# Fitting a minibinder to a Vibrio methyltransferase

The target is a putative pseudouridine methyltransferase from Vibrio atlanticus. The site is made mostly of loops, including a stretch rich in proline and hydrophobic residues, with several lysines nearby.

Target sequence: MRSFVLRARAAPTESKLILEGVGQDAHTEILAHTLMNTIFVAQSHRENVTVHLVLESTKDFSRTITFDSNEITNIGGFHESALLSAVVRAVDASQGMIKEQTRQVEPGITVRTMSFEKLVKELAEDHQLYMMDKKGDFIRDAEIAENPCFLLTDHIPMPKKSYNSLKRLGTEKISLGPNMLFASQCVVLINNELDVRGF

The starting binder, 73 residues long: GDDDEEDEKVYNDLLKYIRDGSVTYDELYKKYGKENEIIIDYAKWSLKNMGIKKAIEMVQDYFYYDDDDDDDR

Here is the predicted structure of the unmutated complex.
């Protein structure tokens, strides 16, 4: 079992704004590329993978879109436009939701009006949280728990207080090497290491 | 506490860097790079790509985000 959270601070919570960003904004591509590299391999998809996309560029509430690899049936493919269409459908289904609601969009896709802070606090109850940091244990040498949850960001760093809160939740630091990597690159390296270990 | 005083020094020097370059990127790294690499590199990137106003807003967000406001979270 593997879980991933992308905190997408720059990603809008309106389908019109997401669609306007296609081919223009790296933030839109990061959503699709993270999904692609988390759930899919060349000829199949992984089982027992959960991905949470937390879209935070909003006037009301963050949207947490959860993808369950075991239940997904209607993505249409692993190419960028199919993956973004799935995100758009979840965002559309979330319009008019009040604080802390949950809706099932379709099999394997749910949307919640839930903040990153509440999501990670919930996940910490039954997952070991990991965040990417150059000063952490190198992933090839790290002891990784059976139910790991890897926390990723877009190009906007989290507030300093978020890093402090994650430390209080028992979040451990993992290094993927000396360079700062895009979220989609991190996911490839994490998944490959876990695949090799038989997770 | 002592962390709040260090944060204020980093914040003020980042503003000097962003506004007019009176503190340089190399000076920020030398003084603060051990604990503040993330925000120093982000300030440089933001200034180059988004301009002074946005860079200041992003630095303010990093240090002074209000964790009592759960409406957007």
């Amino acid at each position: 079992m593997r879980s991933f959270v992308l905190r997408a601070r720059a990603a809008p919570t309106e389908s019109k704004l997401i669609l306007e960003g296609v081919g223009q904004d790296a933030h839109t591509e990061i959503l699709a590329h993270t999904l692609m590299n988390t759930i899919f391999v060349a000829q199949s998809h992984r089982e027992n993978v959960t991905v949470h996309l937390v879209l935070e560029s909003t006037k009301d509430f963050s949207r947490t879109i959860t993808f369950d690899s075991n239940e997904i049936t209607n993505i249409g493919g692993f190419h960028e436009s199919a993956l973004l269409s799935a995100v758009v459908r979840a965002v559309d289904a979330s319009q008019g939701m009040i604080k802390e609601q949950t809706r099932q969009v379709e099999p394997g896709i749910t949307v919640r009006t839930m903040s990153f802070e509440k999501l990670v606090k919930e996940l910490a109850e039954d997952h070991q949280l990991y965040m990417m940091d150059k000063k952490g244990d190198f992933i090839r040498d790290a002891e990784i728990a059976e139910n790991p949850c890897f926390l990723l960001t877009d190009h906007i760093p989290m507030p300093k207080k978020s890093y402090n809160s994650l430390k209080r939740l028992g979040t451990e630091k993992i290094s993927l090497g000396p360079n700062m990597l895009f979220a989609s690159q991190c996911v490839v390296l994490i998944n490959n290491e876990l695949d090799v270990r038989g997770f | 506490g002592d962390d709040d005083e260090e944060d204020e020094k980093v914040y003020n020097d980042l503003l000097k860097y962003i506004r007019d370059g009176s503190v340089t990127y190399d000076e920020l790294y030398k003084k603060y790079g051990k604990e503040n690499e993330i925000i120093i590199d982000y300030a440089k990137w933001s200034l180059k790509n988004m301009g002074i106003k946005k860079a200041i807003e992003m630095v303010q967000d990093y240090f002074y985000y209000d964790d009592d406001d759960d409406d957007d979270r």

All structures and binding effects described here come from computation, and it would take experiments to confirm them. In each round, a script makes three swaps in the best design so far, called the template. Swaps always refer to the binder, and because they arrive together, any explanation is an inference.

## The target's loops and the binder's tail

What do K34E, I38D and I56L do, given that binder Lys34 makes a backbone hydrogen bond to target Lys135, binder Ile38 grazes target Pro157 and Tyr163, and binder Ile56 has no steady partner? Predicted binding is reduced. The backbone bond survives, but the new Asp38 sits near target Asp133, where the negative charges probably repel.

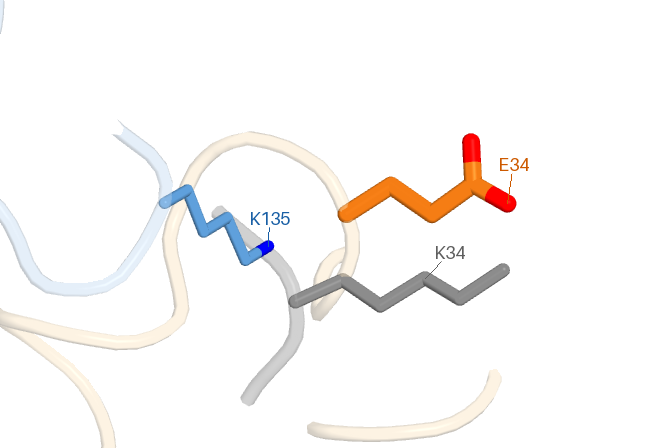
K34E beside target Lys135, with the old side chain in gray, the new one in orange and the target in blue. Throughout, dashed lines are the polar contacts of just the one model drawn; a bond that most other predictions lack is treated as absent in the text.

Binder Asp61 forms a salt bridge with target Arg9, while binder Tyr62 rests against target Pro159, Lys160 and Tyr163. What follows from D61N and Y62V, plus E5D off the interface? The design is predicted to bind far worse. Its placement is too uncertain to read contacts from, though losing both a charge pair and an aromatic ring is a plausible cause.

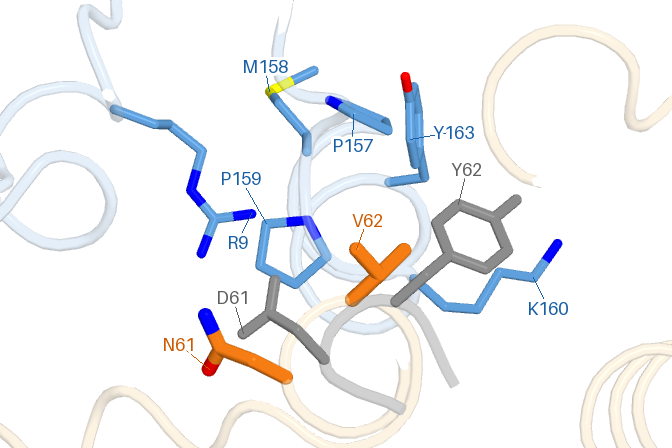
Y62V and D61N with target Arg9, Pro159, Lys160 and Tyr163.

How about D67E, D72N and R73H, in a tail that only brushes the target around Lys161, Asp60 and Ser115? Predicted binding is essentially unchanged, and the template stays. The new Asn72 and His73 hydrogen-bond to the target backbone at Glu56 and Lys59, but binder Glu67 approaches the like-charged target Glu117, and links to target Lys134 and Lys135 disappear. Gains and losses may cancel.

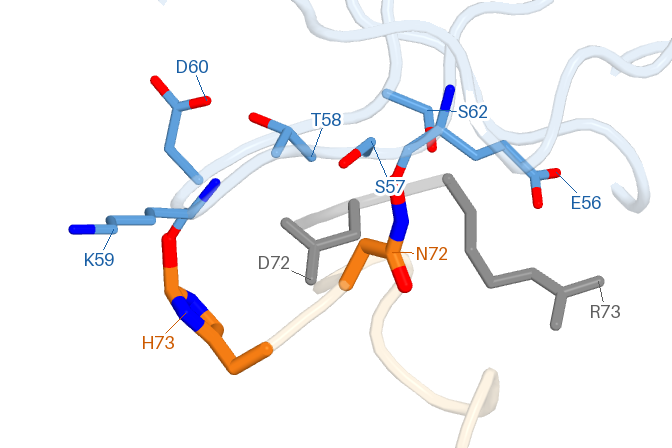
R73H and D72N near target Glu56, Thr58 and Lys59, with the old binder laid onto the new pose.

Binder Glu37 pairs with target Lys134, binder Tyr64 has no lasting contact, and binder Asp72 skims target Asp60. What comes of E37D, Y64F and D72R? Predicted binding is slightly improved, and this becomes the template. The shorter Asp37 pairs with target Lys135, despite lying near target Asp133, while the other new residues find no steady partner. Binder Tyr42 and Met58 gain packing against target Met180 and Pro157, respectively, which may contribute.

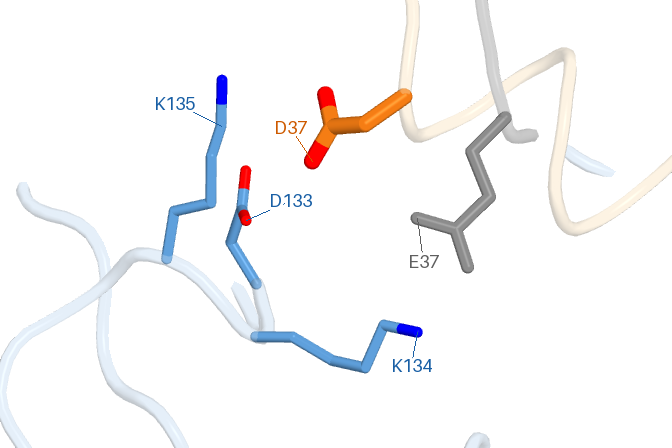
E37D beside target Asp133, Lys134 and Lys135.

Binder Ile38 now leans on target Tyr163. What happens with I38D, alongside E5D and M50K at positions out of contact? The result is a poorer predicted binder. The new Lys50 reaches target Asp25, but the pose shifts and binder Asp38 again faces target Asp133. Both designs with this swap lose ground, suggesting that an acid is unwelcome here.

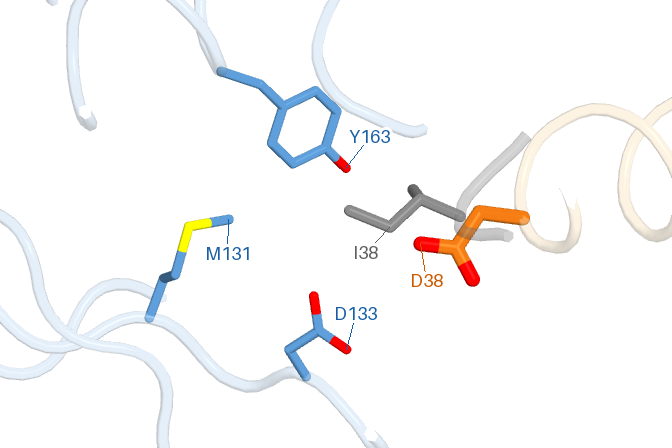
I38D among target Met131, Asp133 and Tyr163.

What about D61Y, Y65I and R73Q, whose old residues respectively pair with target Arg9, cover target Pro159 and Lys161, and bond to the backbone of target Glu56? Together they are expected to hurt. In a shifted pose, binder Tyr61 hydrogen-bonds to target Arg9, binder Ile65 keeps only target Pro159, and binder Gln73 hardly reaches the surface. A neutral hydrogen bond may be a poor substitute for the salt bridge.

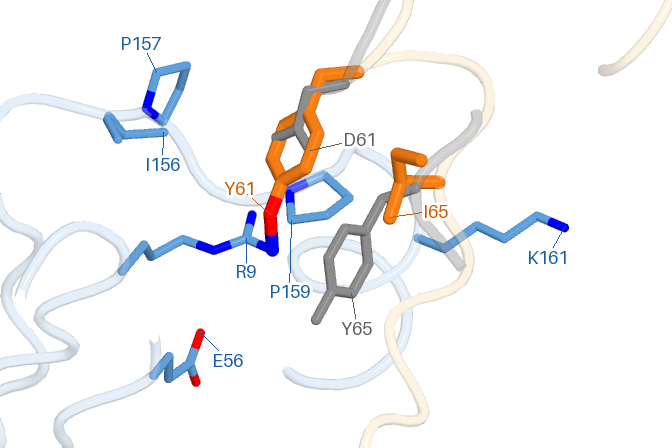
D61Y and Y65I with target Arg9, Pro159 and Lys161.

## The second helix and its surroundings

Binder Tyr29 grazes target Lys134, binder Met58 lies against target Pro157, and binder Asp67 sits near target Glu117. How do Y29E, M58L and D67E fare? Predicted binding is improved, and all three are carried forward. The new Glu29 forms salt bridges with target Lys134 and Lys135, the likeliest source of the gain, although binder Asp37 gives up its own bridge. Binder Leu58 keeps the proline contact, and binder Glu67 still faces a like charge.

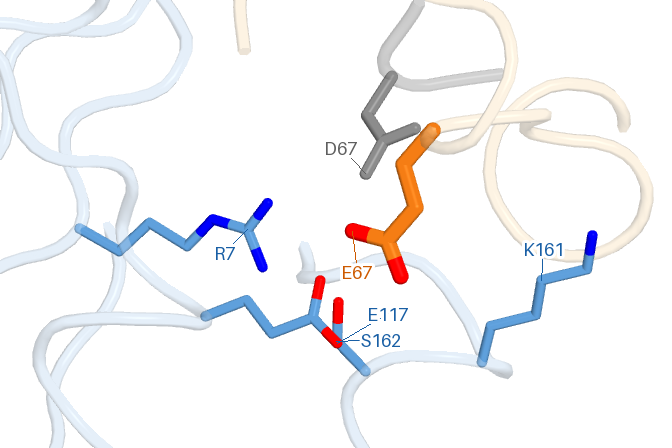
D67E near target Arg7, Glu117, Lys161 and Ser162.

Binder Tyr42 hydrogen-bonds to target Thr153 and the Asp154 backbone while nestling among target His155, Ile156, Pro157 and Met180. What if Y42F joins E29K, at the acid bridging the lysines, and E35D, at a position without a partner? The design is predicted to bind worse. The pose moves, binder Phe42 retains only target Pro157, and binder Lys29 holds nothing. The missing hydroxyl, the reversed charge or both could be responsible.

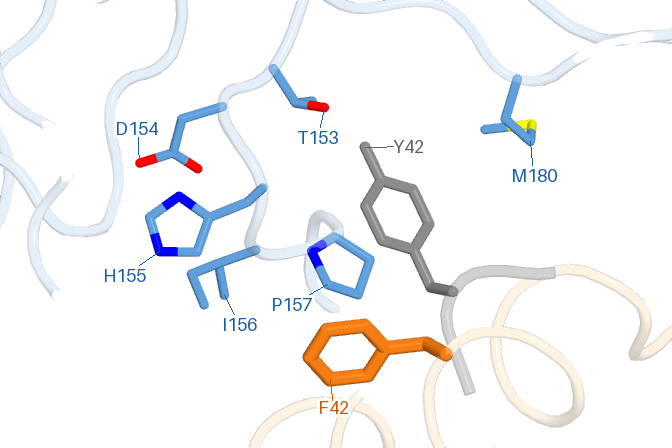
Y42F among target Thr153, Asp154, His155, Pro157 and Met180.

How does Y42K do at that same tyrosine, with G33R at a glycine skimming target Lys135 and D66E at a free loop position? Predicted binding is greatly reduced. Binder Lys42 still touches target Pro157 and Met180 but lacks the tyrosine's hydrogen bonds. The new Arg33 brings positive charge near target Lys134, which loses its bridge to binder Glu29. Poorer fit and repulsion probably add up.

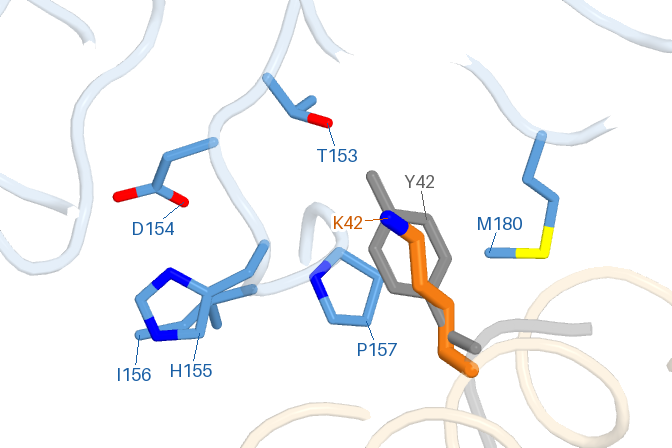
Y42K with target Thr153, His155, Pro157 and Met180.

Binder Asp3, Lys44 and Asp66 have no steady contact with the target, so what do D3E, K44E and D66N change? They give a better predicted binder, which becomes the template. Binder Glu3, one carbon longer than before, reaches target Lys160 to form a salt bridge, and binder Trp45 settles against target Phe182. The other new residues remain unpartnered, though removing a lysine might suit this lysine-rich site from a distance.

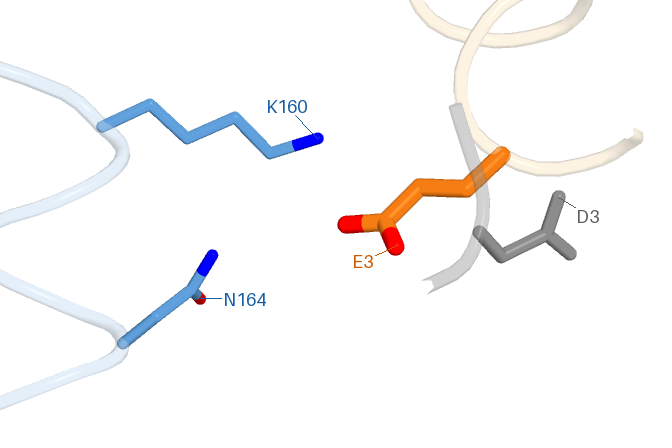
D3E beside target Lys160 and Asn164.

Binder Asp37 rests on target Lys135, binder Tyr42 bonds to target Thr153, and binder Glu67 touches target Lys161. Where do D37Y, Y42F and E67D lead? Predicted binding is reduced. The new Tyr37 hydrogen-bonds to target Asp133 and Lys173, yet the pose shifts, binder Phe42 keeps only target Pro157 and Met180, and binder Asp67 loses contact. The tyrosine hydroxyl at binder position 42 again looks valuable, this time with Glu29 still in the sequence.

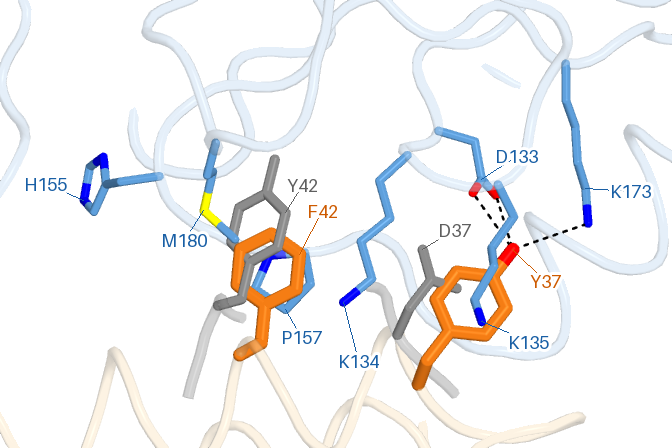
Y42F and D37Y with target Asp133, Lys135, Pro157, Lys173 and Met180.

## The charged rim and the central loop

What happens when E3D, L58M and R72D restore starting residues at positions now touching target Lys160, Pro157 and the Thr58 backbone, respectively? The combination is expected to hurt. Binder Asp72 finds a salt bridge with target Lys99, and binder Met58 keeps the proline. However, the shorter Asp3 loses its partner and binder Trp45 leaves target Phe182, losses that may outweigh the new bridge.

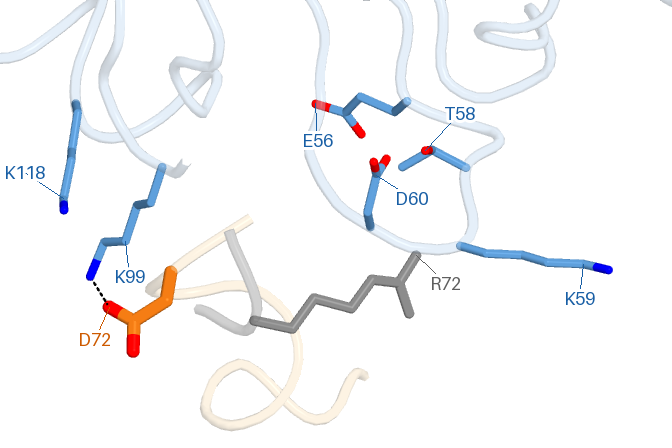
R72D near target Thr58, Lys99 and Lys118.

In this template, binder Glu29 pairs with target Lys135, binder Tyr42 bonds to target Thr153, and binder Glu44 is free. What is the effect of E29K, Y42F and E44K? The design is a far poorer predicted binder. Neither new lysine finds a partner, and in the altered pose binder Phe42 touches only target Pro157. Turning acids into bases against a lysine-rich site may compound the loss of the hydroxyl.

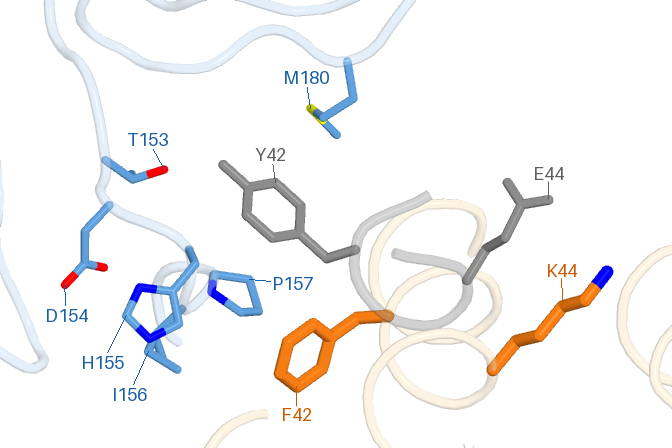
Y42F and E44K with target Thr153, His155, Pro157 and Met180.

And if E29K and Y42F, at those same contacts, come with E57A at an unpartnered position? Predicted binding is again greatly reduced. The pose shifts, binder Lys29 stays disengaged, and binder Phe42 holds target His155 and Pro157 without the hydrogen bond. New salt bridges elsewhere, including one from binder Lys54 to target Asp25, apparently cannot compensate.

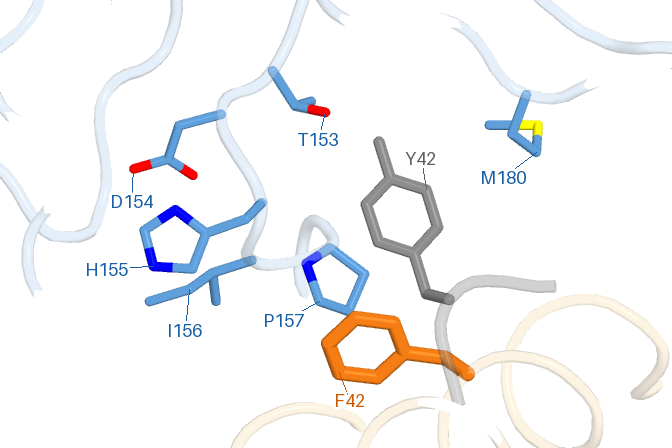
Y42F beside target Thr153, His155, Ile156 and Pro157.

Binder Lys34 brushes target Lys135, binder Ile38 sits against target Asp133 and Tyr163, and binder Tyr62 covers target Pro159, Lys160 and Tyr163. What do K34D, I38A and Y62I bring? The design is predicted to bind far worse. The binder repositions, and its Asp34 pairs with target Lys135, but its Ala38 makes only glancing contact. Binder Ile62 preserves a backbone hydrogen bond to target Lys160 while losing target Tyr163. The smaller side chains probably leave that target ring poorly covered.

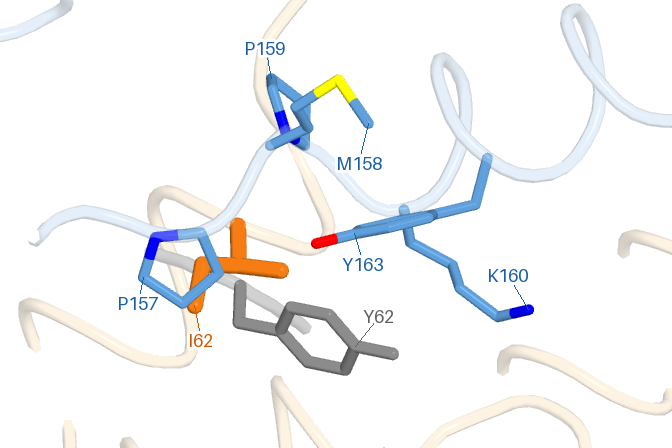
Y62I among target Pro157, Pro159, Lys160 and Tyr163.

How do the larger side chains of G33E, D61E and Y65W fare, where the old residues respectively skim target Lys135, pair with target Arg9 and rest on target Pro159? Predicted binding is sharply reduced. The local contacts do not explain so large a drop, since the arginine and proline keep their partners and binder Glu33 gains a backbone hydrogen bond. Losses elsewhere may matter, including the bridge from binder Glu29 to target Lys135.

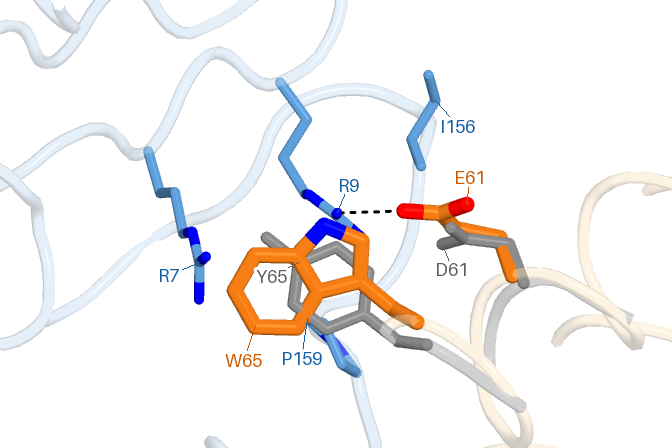
Y65W and D61E with target Arg7, Arg9, Ile156 and Pro159.

What of L58M, E67D and R72N, at positions touching target Pro157, Lys161 and the Thr58 backbone, respectively? They are expected to hurt slightly. Binder Asp67 pairs with target Lys161, and binder Asn72 hydrogen-bonds to target Glu100 and Lys118. Meanwhile, binder Tyr42 and Trp45 lose their packing against target Ile156 and Phe182, so the polar gains in the tail may not repay a looser center.

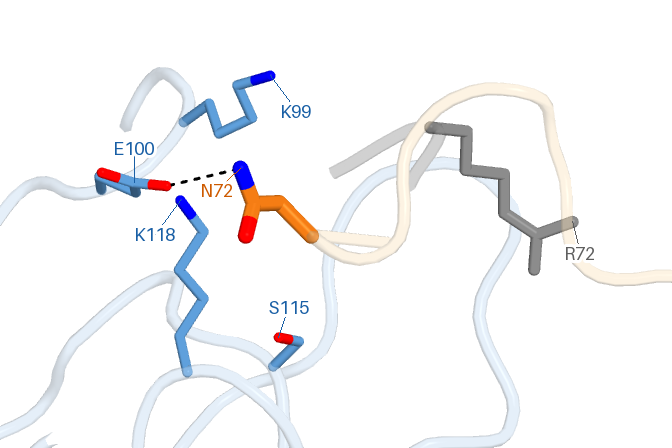
R72N near target Lys99, Glu100 and Lys118, with the old binder laid onto the new pose.

## The whole interface

The best design is the template produced by D3E, K44E and D66N, which also carries E37D, Y64F, D72R, Y29E, M58L and D67E. It is predicted to bind far better than the start, with moderate confidence in the modelled interface.

Its sequence: GDEDEEDEKVYNDLLKYIRDGSVTYDELEKKYGKENDIIIDYAEWSLKNMGIKKAIELVQDYFFYNEDDDDRR

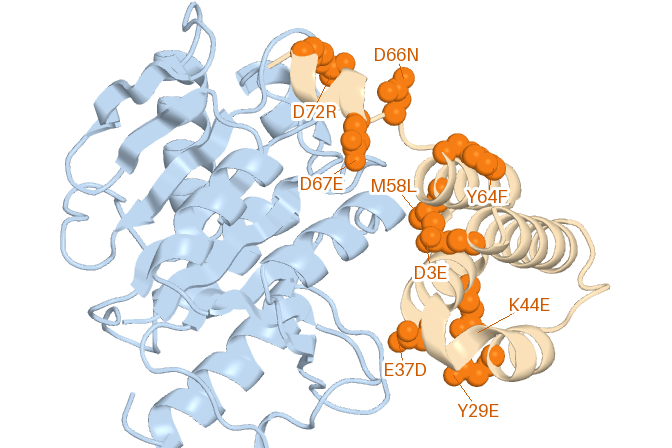
The final complex, with the target in pale blue, the binder in pale orange and side chains that differ from the start as orange spheres.

The predictions favor an aromatic and hydrophobic center against the target stretch from Thr153 to Tyr163. Binder position 42 appears to need tyrosine, whose ring packs against the loop while its hydroxyl bonds to target Thr153. Every design replacing it fares worse, although none changes it alone. Binder Tyr62 and Ile38 supply bulk against target Tyr163, binder Leu58 and Tyr65 cover the target prolines, and binder Trp45 reaches target Met180 and Phe182.

Around that center, the predictions favor acids within reach of the target's bases: binder Glu3 and Asp7 for target Lys160, binder Glu29 for target Lys135, binder Asp41 for target Lys134, and binder Asp61 for target Arg9. Placement matters, since an acid at binder position 38 meets target Asp133. The predictions also argue against positive charge at binder positions 29 and 33, smaller side chains at 38 and 62, and trading central packing for extra contacts in the tail.